Shaping a minibinder against TonB

The surface covered here belongs to TonB, a protein from Pseudomonadota. It takes in a helix rich in alanine and leucine near the start of the chain, the loop that follows, and an exposed strand near the far end. An 89-residue minibinder meets it with two helices and a short strand.

Target sequence: MSFLRSATVLAASLMIALAAHAAPKIVKKVPPDFPAEASKKGISTGVVKAKLVIEADGKVSDVEIVEAEPKRVFDRAVKAALMEWKFEPGEKTSHEVKLVFKNED

Starting binder: PSRKEILEMMIEETIEDIKALIRLIKIANKMIKELEEQIERERKGGPGLEIENPEVEKQLKLYKAIKKVLIALKKANIIKLKILIYELN

The predicted pose of the binder on its target:
Amino acid sequence: MSFLRSATVLAASLMIALAAHAAPKIVKKVPPDFPAEASKKGISTGVVKAKLVIEADGKVSDVEIVEAEPKRVFDRAVKAALMEWKFEPGEKTSHEVKLVFKNED
Amino acid sequence: PSRKEILEMMIEETIEDIKALIRLIKIANKMIKELEEQIERERKGGPGLEIENPEVEKQLKLYKAIKKVLIALKKANIIKLKILIYELN
Repeated sequence: MSFLRSATVLAASLMIALAAHAAPKIVKKVPPDFPAEASKKGISTGVVKAKLVIEADGKVSDVEIVEAEPKRVFDRAVKAALMEWKFEPGEKTSHEVKLVFKNED
Repeated sequence: PSRKEILEMMIEETIEDIKALIRLIKIANKMIKELEEQIERERKGGPGLEIENPEVEKQLKLYKAIKKVLIALKKANIIKLKILIYELN
């Protein structure tokens, strides 16, 4: 009779428990308006990485543009749209998302 | 305790470890499925827009790696069990 569980099984159980932290789930998405500046410059593609502050009730209270390519083209539109997003309620947290603007087929 | 009794105890412990690993693999599979579904649900942002979630993708990779380790551990314990049964007989 062993009172000690296999150290390996205990370590494996701990790995799963520690990995159980899940990123917040999006409940409502609002697409950014396509900026007139991008249209004027013939820009149709881009990548924007943003950091959101999500309140406990799921509302987005702040948006920071972390990276953008091209710079200062999609930033305002993404920020405005992300402020209208909603997430599942939980603890107040920050979260990163990446928006990829592609040509439509 | 006799050699037979010791071997029987070790066999029972190994069976319980295999059962625990099977349960952990089921948990990992559930988490992988949920993360894959979240990635797919959140990807579509509208015409010409895809939404990527690097934190979810990283977590998915982590659970896949954990699952590989759990499967290897289960296989090792099955081999251990076969050896213990051979030693008993």

All structures and binding effects here are computed, and none has been measured in a laboratory. Every change is made in the binder, and each mutant is built from and compared with the running best, initially the starting design.

Should E13S+E42H be considered a downgrade? Prediction: yes, a downgrade. In the first helix, histidine 42 keeps the glutamate's contacts with the target's I26 and K29, while position 13 goes from grazing the target's S2 to grazing R5. Both changes remove a negative charge near basic target residues, which may be the cost, but neither is tested alone.

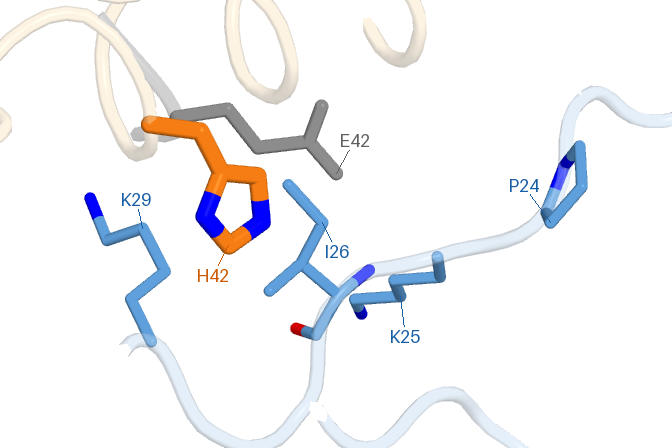
E42H near the target's K25, I26 and K29, with the old side chain gray, the new one orange and target residues blue. Dashes in these pictures mark polar contacts in a single prediction; only those that persist from model to model count as bonds in the text.

Is the effect of L49Y+Q59H on affinity positive, negative or null? Prediction: positive. On the binder's strand, tyrosine 49 keeps leucine's contacts with the target's P32, L99 and F101 and adds P31. In the second helix, position 59 trades hydrogen bonds to the target backbone at A19 and H21 for a histidine resting against L18. The whole pose shifts too, so the credit cannot be divided. This becomes the running best.

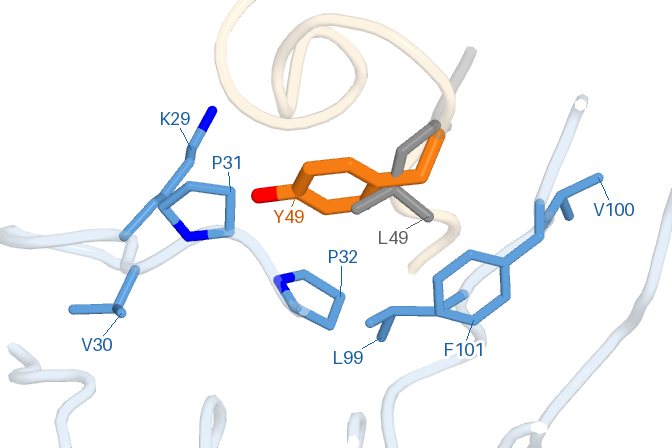
L49Y among the target's P31, P32, L99 and F101.

Up, down or flat: where does N77W take binding? Prediction: down. Asparagine 77, in the second helix, only brushes the target's L4. Tryptophan lies against both L4 and R5, but the binder's A76 loses L4 and its I27 loses M15. The large ring may unsettle the surrounding fit.

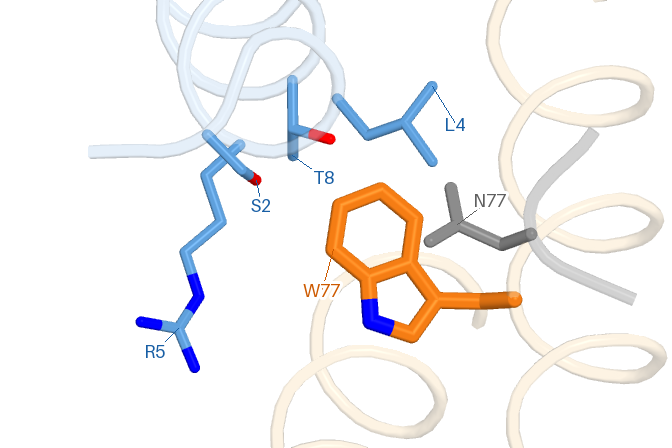
N77W beside the target's L4 and R5.

Good or bad for binding: L24T+L70I? Prediction: very bad. These leucines, one on each binder helix, face the target's A12 and A11 respectively. Threonine 24 keeps A12 and adds M15, isoleucine 70 moves from A11 to M15, and the binder's H59 loses the target's L18. Both replacements branch close to the backbone, which could suit these helices less well than leucine.

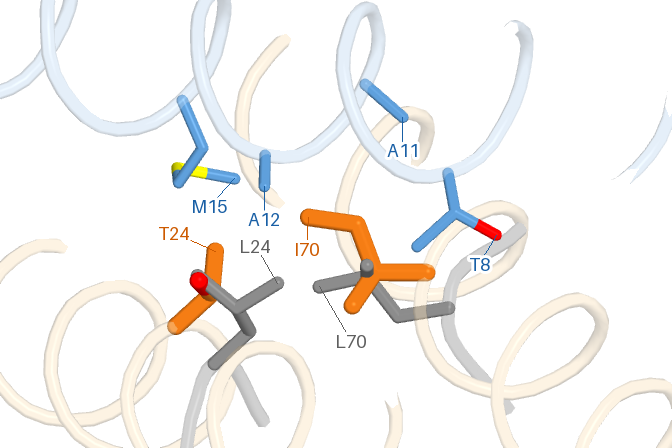
L24T and L70I around the target's A11, A12 and M15.

What does L21Q do to the bound state? Prediction: it stabilises it. Leucine 21, in the first helix, touches the target's T8. Glutamine keeps that contact and adds a hydrogen bond. Giving the threonine a polar partner plausibly outweighs the contacts lost elsewhere, including those of the binder's L73 with the target's L4 and T8. L21Q joins the running best.

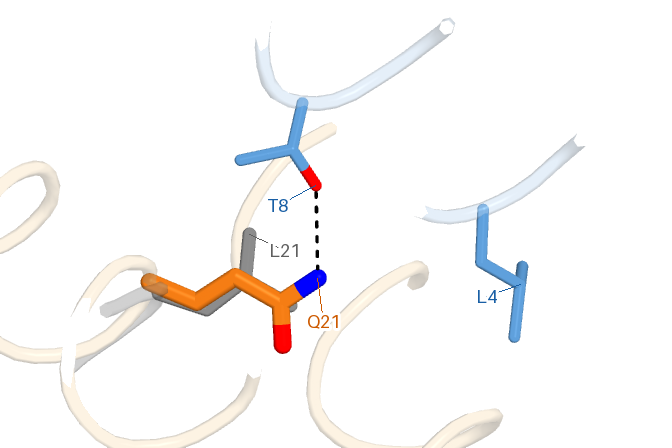
L21Q next to the target's L4 and T8.

Is Q38K a step down from the running best? Prediction: yes, a step down. Glutamine 38, in the first helix, rests against the target's K25, whereas lysine only skims A23, P24 and K25. Placing one positive charge beside another is a likely reason.

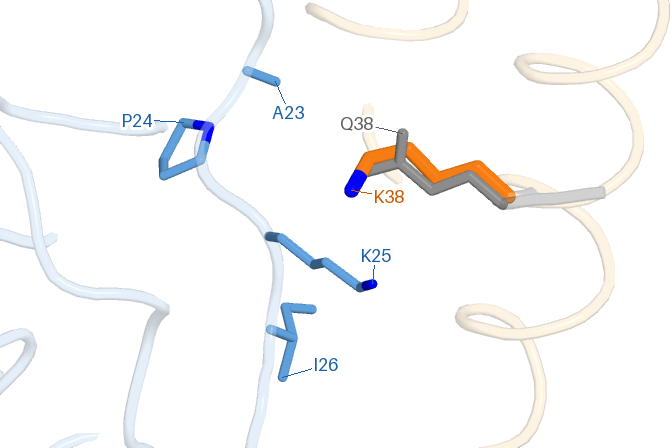
Q38K by the target's A23, P24 and K25.

Does E52P have a positive, negative or null effect on affinity? Prediction: strongly negative. Glutamate 52, on the binder's strand, holds the target's K98 through both a backbone hydrogen bond and a salt bridge. Proline still touches K98 and V100, but it has neither a backbone NH nor a charge, and both bonds vanish. The binder's E50 also loses its salt bridge to the target's K102, and N53 its bond to H95, suggesting that the damage spreads along the strand.

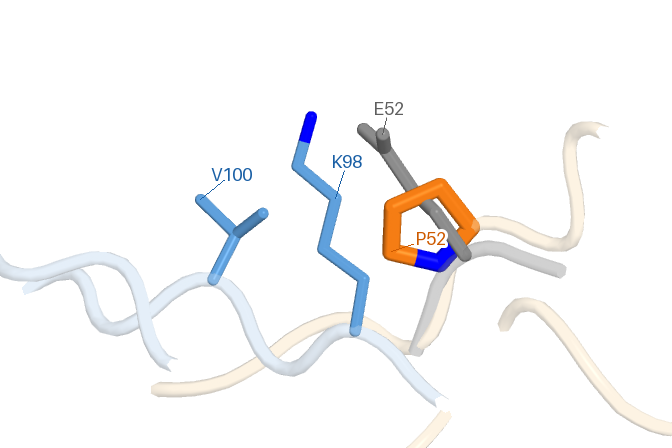
E52P opposite the target's K98 and V100.

Does binding go up, go down or stay flat with Q38K+Y49L? Prediction: flat. Lysine 38 swaps glutamine's contact with the target's K25 for a hydrogen bond to the P24 backbone. Leucine 49 gives up the target's P31 but keeps P32, L99 and F101. Since Q38K alone is unfavorable, leucine may be offsetting it. The running best stays.

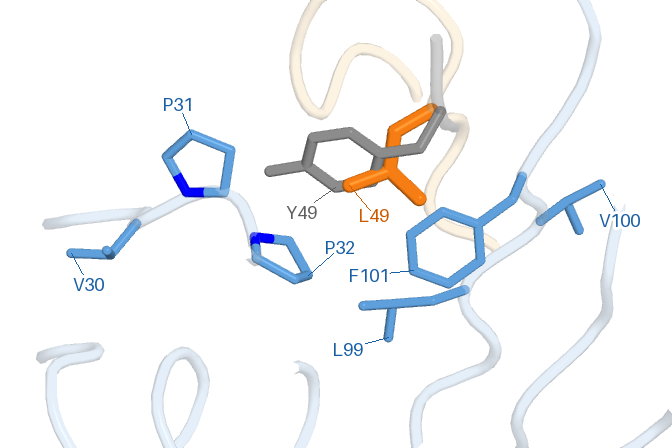
Y49L with the target's P31, P32, L99 and F101.

Is I66L good or bad for binding? Prediction: neither. In the second helix, either side chain meets the target's A11, L14 and M15. This greasy patch seems indifferent to where the chain branches, and isoleucine stays.

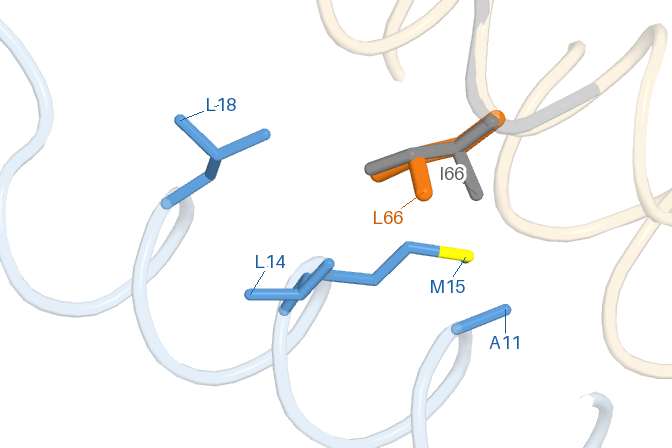
I66L against the target's A11, L14 and M15.

How does L62I affect the bound state? Prediction: it leaves it essentially unaltered. One helical turn from position 66, isoleucine touches the target's L18 just as leucine does. The binder's I27 slips off the target's M15 at no evident cost. The change is not kept.

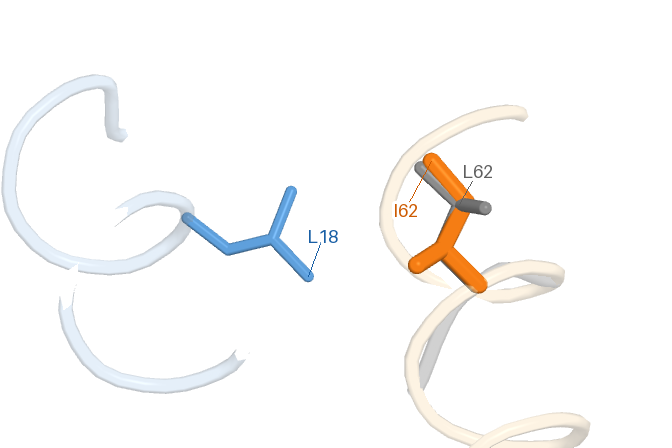
L62I beside the target's L18.

Does N77V count as a downgrade? Prediction: no, essentially a lateral move. Asparagine 77 now sits against the target's L4, and valine does the same. Modest size may matter more here than polarity, given the tryptophan result. Asparagine remains.

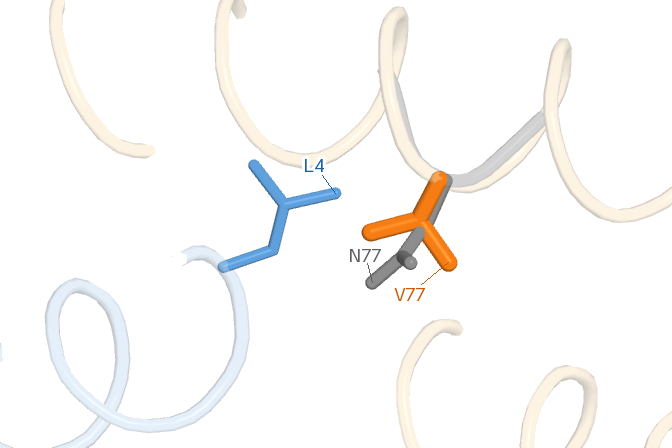
N77V next to the target's L4.

Positive, negative or null: what is the effect of Q38P+L73H on affinity? Prediction: strongly negative. Histidine 73, in the second helix, retains leucine's contact with the target's A7. Proline 38 loses the target's K25 and finds no lasting partner, while the binder's R41, E42 and I51 all lose contacts with K29. A proline distorting the first helix would fit those losses, though the more polar histidine may contribute.

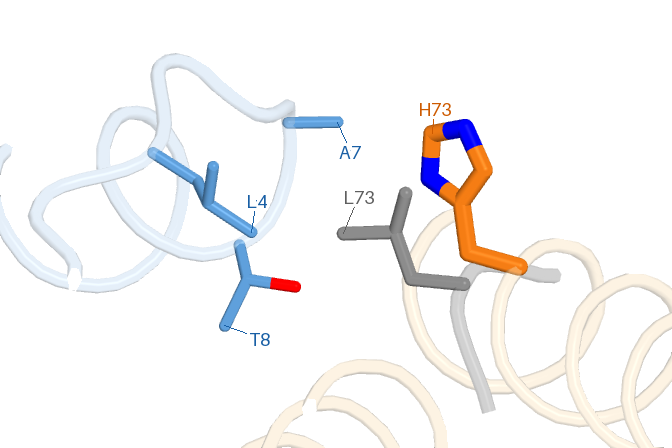
L73H near the target's L4, A7 and T8.

Up, down or flat for binding with Q21E? Prediction: flat. Glutamate has nearly glutamine's shape and keeps both the contact and the hydrogen bond with the target's T8. The binder's L73 regains the target's L4 and T8, with no net benefit. The site apparently tolerates a negative charge, but glutamine stays.

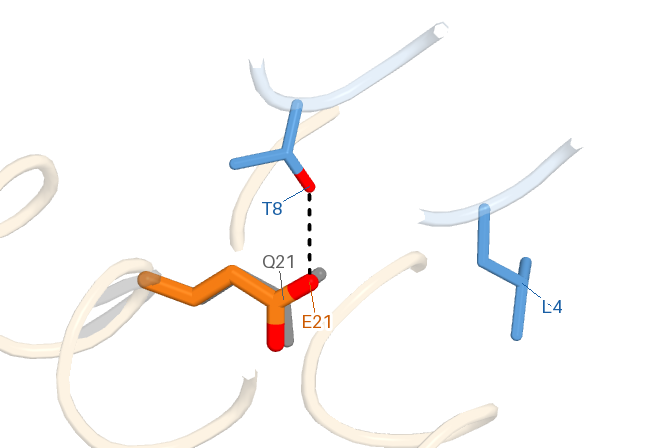
Q21E facing the target's L4 and T8.

Good or bad for binding: L62M? Prediction: neither. Methionine takes over leucine's contact with the target's L18. A medium-sized hydrophobic side chain seems sufficient here, and the running best is unchanged.

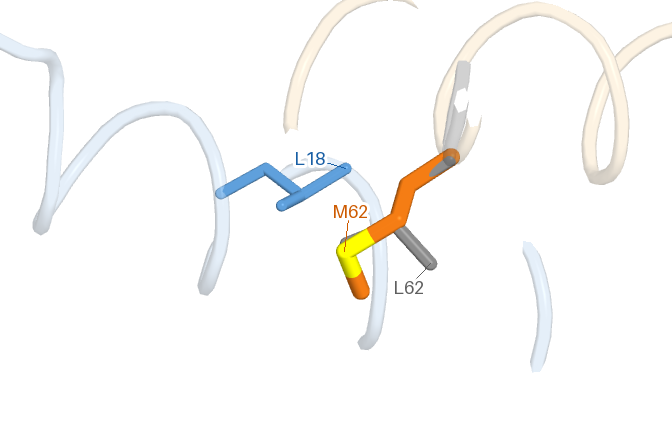
L62M alongside the target's L18.

What is the impact of E55Q+L70H on the bound state? Prediction: it is greatly destabilised. Early in the second helix, glutamine 55 keeps glutamate's contacts with the target's A23 and H95 and adds a hydrogen bond to the H21 backbone. Histidine 70 touches the target's A11, as leucine does. Elsewhere, the binder's E50 loses its salt bridge and Q21 its close fit against the target's T8. A polar ring on a hydrophobic face is one suspect, and the lost charge at 55 another.

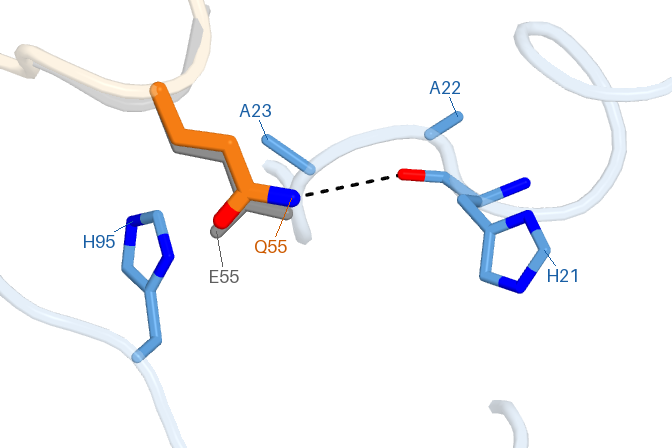
E55Q among the target's H21, A23 and H95.

Should E52D+P54R be considered a downgrade? Prediction: yes, a large one. Aspartate 52 preserves the backbone bond and salt bridge to the target's K98 but no longer reaches V100. Proline 54, at the start of the second helix, only grazes the target's E96, whereas arginine brings a positive charge close to K98. The binder's E55 also loses its hydrogen bond to the target's H95. Repulsion, shorter reach or both could be responsible.

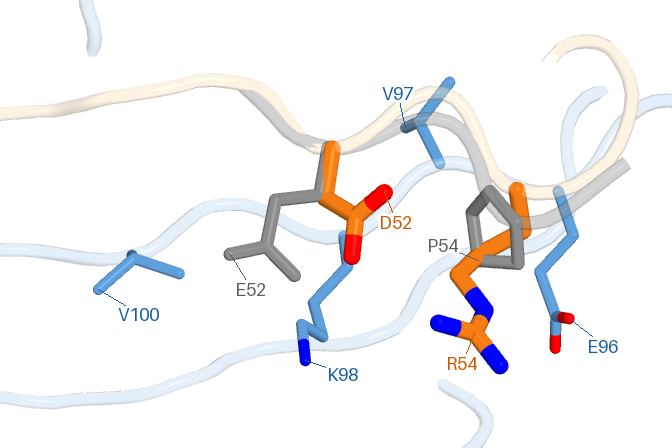
E52D and P54R along the target's E96, K98 and V100.

Is the effect of Y49L+L62I on affinity positive, negative or null? Prediction: positive. Leucine 49 drops the target's P31, keeps P32, L99 and F101, and gains V100. Position 62 stays against the target's L18. L62I alone is neutral, which points to leucine 49 as the likelier source of the gain, although the two may cooperate. It also hints that the earlier gain from L49Y+Q59H owes more to the histidine. Both changes enter the running best.

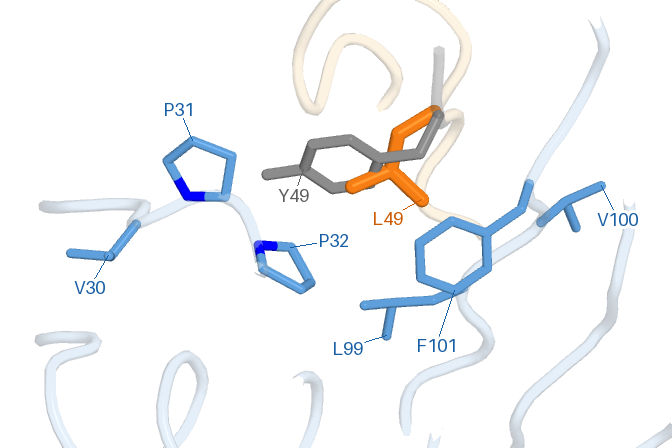
Y49L by the target's P32, L99, V100 and F101.

Does Q21R send binding up, send it down or leave it flat? Prediction: sharply down. Arginine keeps glutamine's contact and hydrogen bond with the target's T8 and adds a bond to the L4 backbone, while the binder's Q38 loses the target's K25. These contacts hardly explain so large a drop. Arginine's length, or its charge near the target's R5, might.

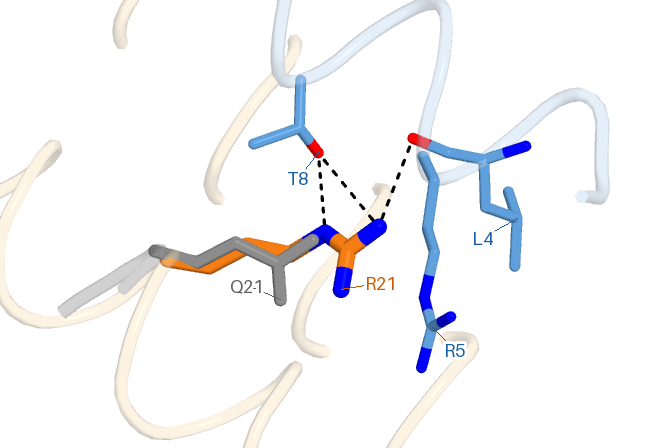
Q21R near the target's L4, R5 and T8.

The best design overall is the one produced by Y49L+L62I. It differs from the start by L21Q+Q59H+L62I, with position 49 back at leucine. It is predicted to bind far better than the starting design, and its modelled interface is a confident one.

Final binder: PSRKEILEMMIEETIEDIKAQIRLIKIANKMIKELEEQIERERKGGPGLEIENPEVEKHLKIYKAIKKVLIALKKANIIKLKILIYELN

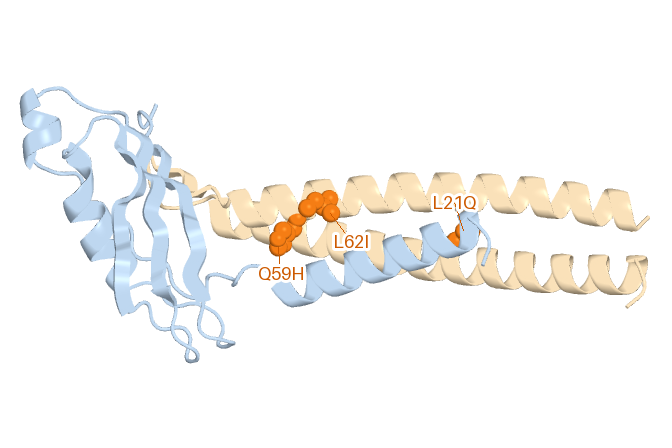
The final complex, with the target pale blue, the binder pale orange and side chains that differ from the start as orange spheres.

Along the target's strand, the predictions favor an intact backbone pairing from binder positions 48 to 52, with glutamates at 50 and 52 meeting the target's K102 and K98. Between these sit hydrophobic residues: leucine 49 against the target's P32, L99, V100 and F101, and isoleucine 51 against K29 and W85. Nearby, the binder's N53 and E55 bond to the target's H95, while Q38, R41, E42 and K44 hold the loop from K25 to K29.

Along the target's helix, they favor leucines at binder positions 24, 70 and 73, medium-sized hydrophobic residues at 62 and 66, histidine at 59 and a modest side chain at 77. Position 21 does best with glutamine or glutamate bonding to the target's T8, and the final model pairs the binder's E13 and D17 with the target's R5.

The predictions argue against proline at binder position 52, tryptophan at 77, arginine at 21 and lysine on its own at 38. On evidence from paired changes only, they also discourage proline at 38, arginine at 54, removing the binder's acidic residues and replacing the leucines that face the target's helix with polar side chains.